Engineer: The target is a ubiquitin-like domain-containing protein from Rotaria: MRDFLQKKNMNDDVYRYHMKVQIEYASDIHQIIIMSHQSICVRDLQMKLYELFSVPPNGQRLVYKGIDLHCYPNATLESLSFKNNSLIRFVGVRFQEYR

The starting nanobody, numbered sequentially along its chain, is: QVQLVESGGGLVQAGGSLRLSCAVSGRTSSNDAMGWFRQAPGKEREFVATIIWSIGITLYADSVKGRFTISRDTAKNMVFLQMNSLKIEDTALYYCAVAPSSPIISVDSVGSYKYWGQGTQVTVSS

Modelled complex:
């Protein structure tokens, strides 16, 4: 009986946006999972990387398939054709030590 | 508040199998990540496996891929780690952990996990 109510789209996973993304930073690969009802833009990813690695967004150099993601903070990951297991290279933190 | 209790550790010969269990109480969000980590003496805590509670997506460390399987029983609030083909280098204290849900989560980072169990020892002998 409870299963009948759940079939009425109350738990429809169509609203889940989920993807595994890999971040290469300092010779390590870090696994990121994105799960959201909303589009995720590059800036959202940059804020998470700031939390993880203490590099503010303006100091982040992120490369994906030859594209400098940090130049497009408002682009959605969907618009950049991100797919499951996409690898992003996180480069260039040494030049951000100047404050 | 979330409490985690691991069990199932022990002594096993190389090539053997063990199954770890983690009882979760205090219930978390459906999109929480449930992870297993391990720490060998003199080493930092390292990622082993994670499962997203609601949708069952799994990730594994390369060192355990193909040998270990993470699973969950949502009705009983339990997480399991089936460890097959055990090696001496799998010897460690194994921790169950929970990372609260977030639109973007680093599942292999210790810092993502807010709640930790006390650990269960796994010792693999030759």
């Amino acid at each position: 009986m409870r299963d009948f109510l759940q079939k009425k789209n109350m738990n429809d996973d169509v609203y889940r946006y989920h993807m595994k993304v890999q971040i290469e930073y300092a010779s390590d690969i870090h696994q990121i999972i994105i799960m959201s009802h909303q589009s995720i833009c590059v800036r959202d990813l940059q804020m998470k990387l700031y939390e993880l690695f203490s590099v503010p967004p303006n100091g982040q150099r992120l490369v994906y398939k030859g594209i400098d993601l940090h130049c497009y903070p408002n682009a959605t990951l969907e618009s950049l054709s991100f797919k499951n297991n996409s690898l992003i290279r996180f480069v260039g933190v040494r030049f951000q030590e100047y404050r | 508040q979330v409490q985690l209790v691991e069990s199932g550790g022990g002594l096993v010969q190389a090539g053997g199998s063990l199954r770890l269990s983690c009882a979760v109480s205090g219930r978390t969000s459906s999109n929480d990540a449930m992870g297993w980590f391990r720490q060998a003496p003199g080493k930092e805590r390292e990622f082993v496996a994670t499962i997203i509670w609601s949708i069952g997506i799994t990730l594994y460390a390369d060192s355990v891929k193909g040998r270990f399987t993470i699973s969950r029983d949502t009705a009983k609030n339990m997480v399991f780690l089936q460890m097959n083909s055990l090696k001496i280098e799998d010897t460690a204290l194994y921790y169950c952990a929970v990372a609260p849900s977030s639109p973007i989560i680093s599942v292999d980072s210790v810092g993502s996990y807010k709640y930790w169990g006390q650990g269960t020892q796994v010792t693999v002998s030759s």

Analyst: All structures and binding outcomes here are computed, and none is measured.

Engineer: What does Ile104Tyr do in the binder's CDR3?

Analyst: It gives a poorer predicted binder. Ile104 rests against target Ile34, Asp44 and Lys48, and its backbone hydrogen-bonds to Lys48. The tyrosine variant has no reliable placement on the target, perhaps because the ring fits that space badly.

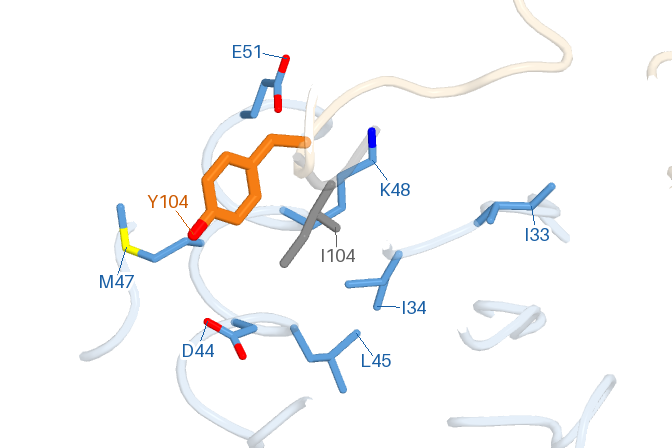
Ile104Tyr near target Ile34, Asp44 and Lys48, with the old side chain gray, the new one orange and target residues blue. Here and below, any dashes link polar atoms that lie close in one sampled model; the text follows the consensus of the predictions, so the two can differ.

Engineer: How about Ile52Thr in CDR2, together with Ile104Val?

Analyst: Predicted affinity is lower, and the binding position becomes uncertain. Binder Ile52 normally lies against target Ile33 and Met35. Both swaps remove hydrophobic surface, but either could be responsible.

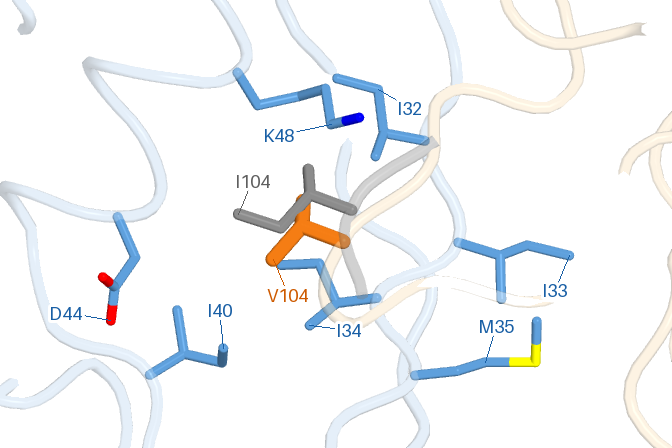
Ile104Val near target Ile34, Ile40, Asp44 and Lys48.

Engineer: And Ile57Phe in CDR2 with Ser106Asp in CDR3?

Analyst: The pair is computed to be unfavorable. Binder Ile57 touches target His18, and Ser106 touches target Leu52, but the variant finds no dependable arrangement. A charge beside leucine could be costly, as could the larger ring.

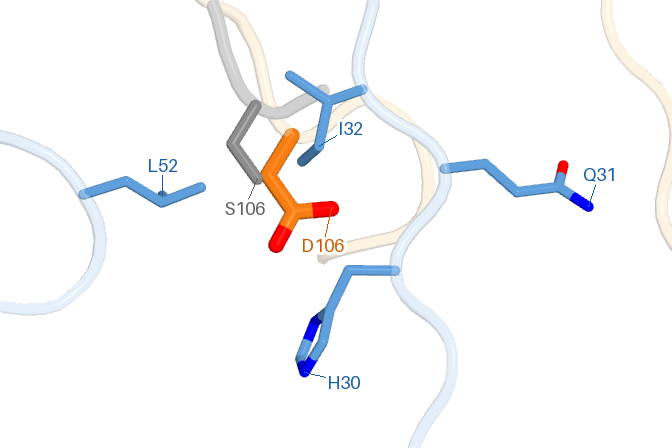
Ser106Asp near target His30, Gln31, Ile32 and Leu52.

Engineer: What happens with Asp108Asn in CDR3?

Analyst: It is predicted to improve binding and becomes the running best. Aspartate contacts target His30 and Gln31 and hydrogen-bonds to the Gln31 backbone. Asparagine keeps all this and adds a bond to the target's Ile29 backbone. Its amide can donate hydrogen bonds where a carboxylate cannot, which probably suits this strand.

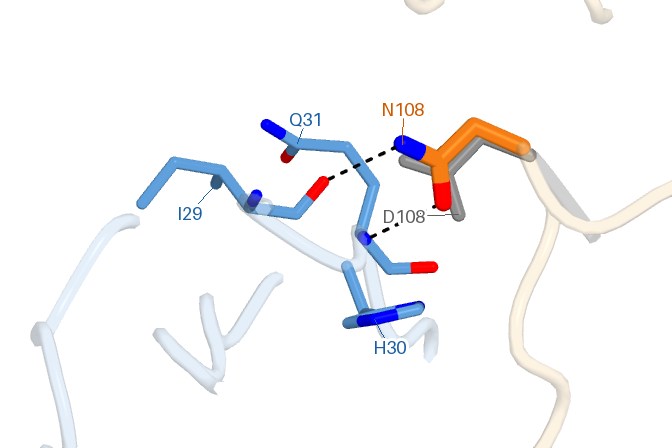
Asp108Asn beside target Ile29, His30 and Gln31.

Engineer: With Asn108 in place, what about Val107Trp next door?

Analyst: Predicted affinity is much lower. Val107 pairs backbone to backbone with target Gln31 and nestles against Gln31 and Ile33. With tryptophan no clear binding position emerges, so its bulk may obstruct that pairing.

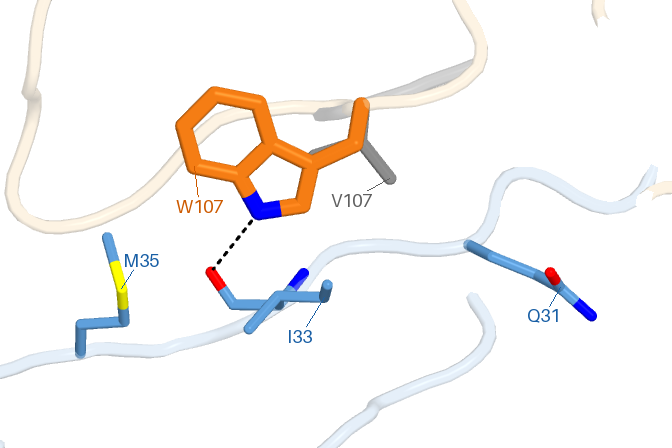
Val107Trp near target Gln31, Ile33 and Met35.

Engineer: Suppose Ser30His in CDR1 is combined with Ile104Tyr.

Analyst: That is a far poorer predicted binder, with no trustworthy placement. Binder Ser30 has no lasting contact to lose, whereas Ile104 now also reaches target Ile40. That makes tyrosine the likelier cause, though this round cannot separate them.

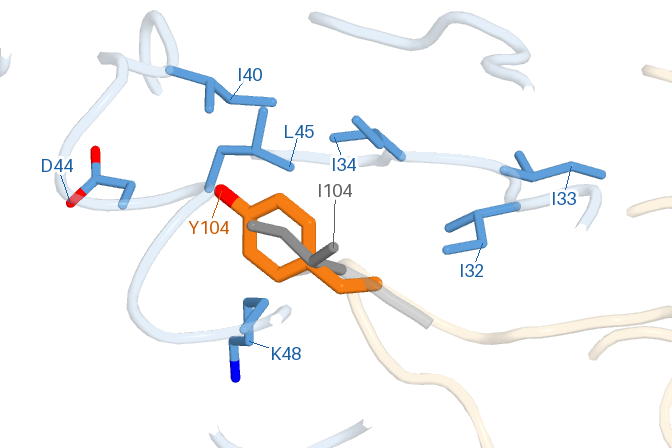
Ile104Tyr among target Ile34, Ile40, Asp44 and Lys48.

Engineer: And Ile104Tyr alone on the running best?

Analyst: It is computed to be strongly unfavorable, so the histidine is not needed for a large loss. The placement is again uncertain. Isoleucine seems well matched to the space between the target's Ile34 strand and Lys48 helix.

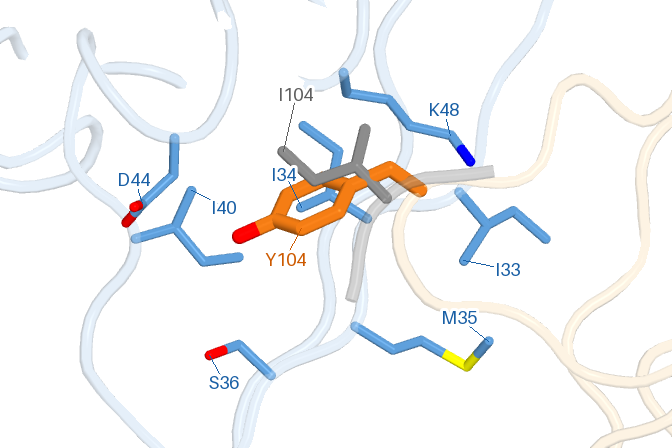
Ile104Tyr near target Ile34, Ser36, Ile40 and Lys48.

Engineer: What does Ile55Val do in CDR2?

Analyst: Predicted affinity is about the same, and the running best keeps Ile55. Isoleucine touches target His18, while valine touches target Met35 instead, apparently an even trade.

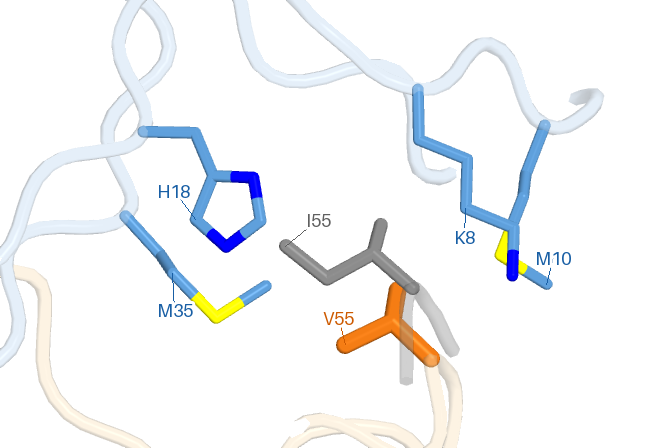
Ile55Val near target His18 and Met35.

Engineer: And Thr58Ser in the same loop?

Analyst: It is computed to be neutral and is not kept. Threonine only grazes target Lys20 and serine makes no persistent contact, so little seems at stake.

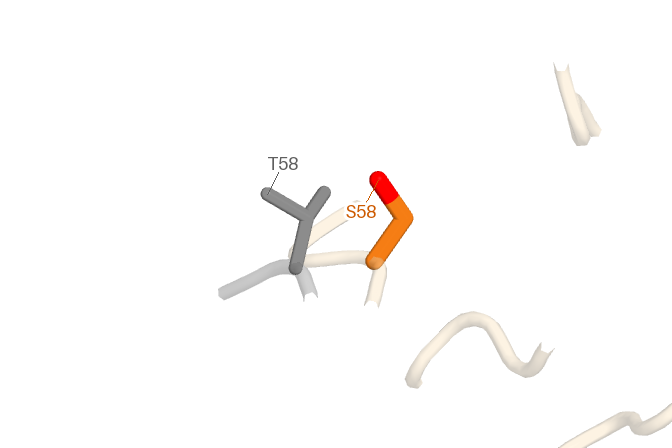
Thr58Ser, with no target residue close enough to be drawn.

Engineer: What about Ile105Asn with Ser106Gln in CDR3?

Analyst: Together they are predicted to impair binding severely. Binder Ile105 pairs its backbone with target Ile33, and Ser106 meets target Leu52. The variant has no convincing docked position. Polar amides may suit these hydrophobic neighbors poorly, but neither swap is tested alone.

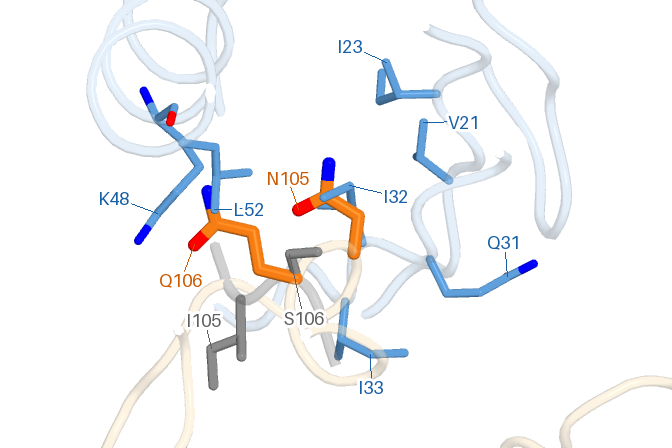
Ile105Asn and Ser106Gln overlaid on the earlier complex, near target Ile32, Ile33 and Leu52.

Engineer: How does Ser102Arg fare, also in CDR3?

Analyst: Predicted affinity barely moves, so Ser102 stays. Serine brushes target Met35 and Lys48, while arginine forms a salt bridge with target Glu51. The cost of shedding water and fixing a flexible side chain may cancel the attraction.

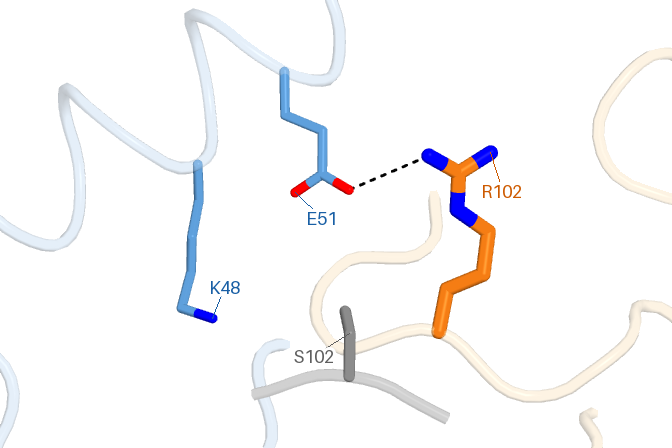
Ser102Arg near target Lys48 and Glu51.

Engineer: What if Asn108Thr is made?

Analyst: The result is a poorer predicted binder. Asparagine's bonds to the target's Ile29 and Gln31 backbone disappear, and threonine just skims Gln31. Binder Asn31 also loses contact with target Met35. Threonine probably lacks the reach and geometry to replace the amide.

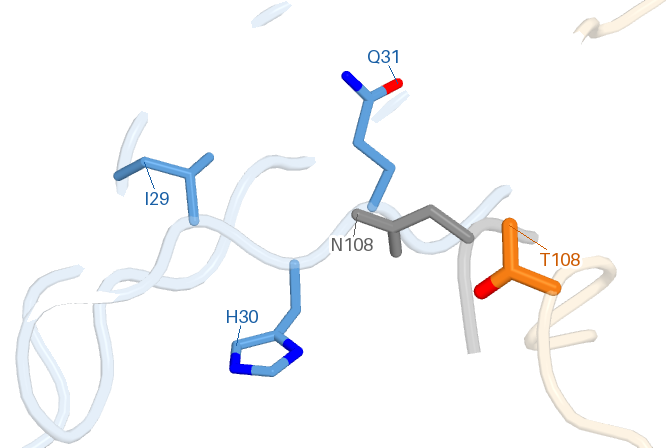
Asn108Thr beside target Ile29, His30 and Gln31.

Engineer: And Trp53Ser with Ile57Thr, both in CDR2?

Analyst: Predicted affinity is much higher, and both swaps enter the running best. Binder position 53 has no consistent target contact either way, while position 57 gives up target His18 for a faint touch on target Ile33. These contacts do not explain the gain, and neither swap can be credited alone.

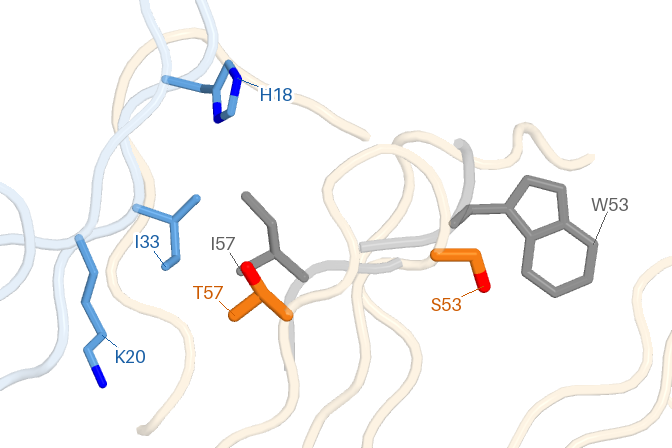
Ile57Thr and Trp53Ser, with target His18, Lys20 and Ile33.

Engineer: From that design, what does Ile52Glu do?

Analyst: It is predicted to impair binding sharply. Isoleucine covers target Ile33 and Met35, but glutamate retains only Met35, and binder Ile55 loses its own contact with that methionine. A carboxylate is probably a poor match for this hydrophobic patch.

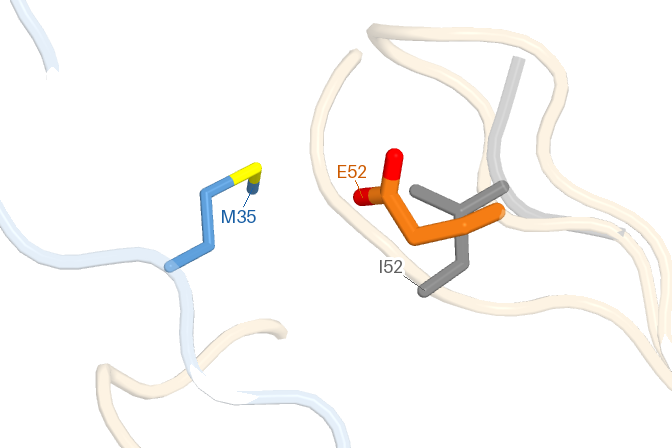
Ile52Glu near target Met35, with the old binder overlaid on the new complex.

Engineer: How about Asn108Arg?

Analyst: That is computed to be highly unfavorable. Arginine still touches and hydrogen-bonds to target Gln31, but the links to target Ile29 and His30 vanish, and binder Val107 no longer rests against Gln31. Being a hydrogen-bond donor seems insufficient here without the right length and shape.

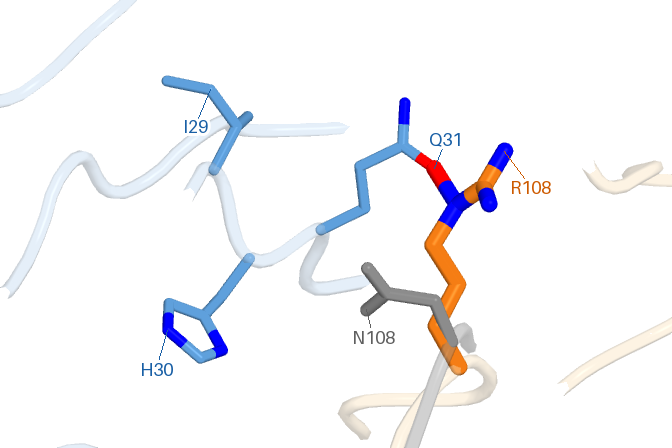
Asn108Arg beside target Ile29, His30 and Gln31.

Engineer: And Ile55Val, now that Ser53 and Thr57 flank it?

Analyst: It is a better predicted binder and becomes the running best. Here Ile55 touches both target His18 and Met35, and valine keeps these while adding target Tyr15. The same swap is neutral in the earlier setting, so the altered loop may let valine sit more snugly.

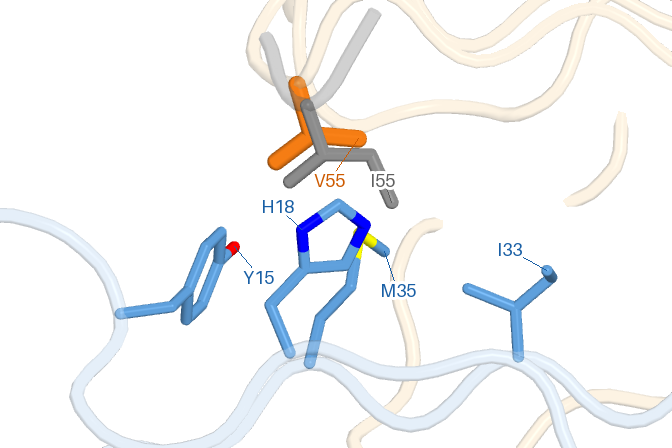
Ile55Val near target Tyr15, His18, Ile33 and Met35.

Engineer: Which design comes out best overall?

Analyst: The one carrying Trp53Ser, Ile55Val, Ile57Thr and Asp108Asn. It is a far better predicted binder than the start, and its interface is modelled with confidence: QVQLVESGGGLVQAGGSLRLSCAVSGRTSSNDAMGWFRQAPGKEREFVATIISSVGTTLYADSVKGRFTISRDTAKNMVFLQMNSLKIEDTALYYCAVAPSSPIISVNSVGSYKYWGQGTQVTVSS

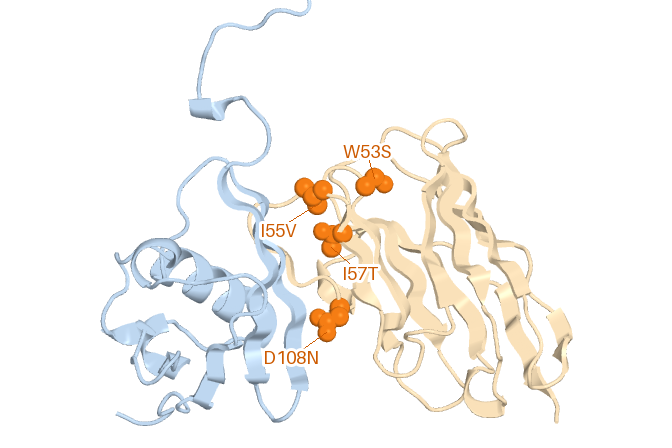
The whole final complex, with the target pale blue, the binder pale orange and side chains that differ from the start as orange spheres.

Engineer: So what does this target want from a binder?

Analyst: The predictions favor a CDR3 that runs along the target's strand, with binder Pro103, Ile105 and Val107 pairing backbones with target Met35, Ile33 and Gln31. They favor isoleucine at binder position 104 against the target's helix, serine at 106 beside target Leu52, and asparagine at 108 to bond with the target's Ile29 and Gln31 backbone.

In CDR2, they favor hydrophobic Ile52 over target Ile33 and Met35, and compact Val55 against target Tyr15, His18 and Met35, in the company of Ser53 and Thr57. Binder Leu59 against target Lys20 and Ile33, and binder Asn31 bonding to target Tyr15, complete the modelled interface, though neither is varied.

The predictions disfavor large aromatics at binder positions 104 and 107, a negative charge at 52, threonine or arginine at 108, and amides at 105 and 106 together. An added salt bridge from position 102 brings no predicted gain.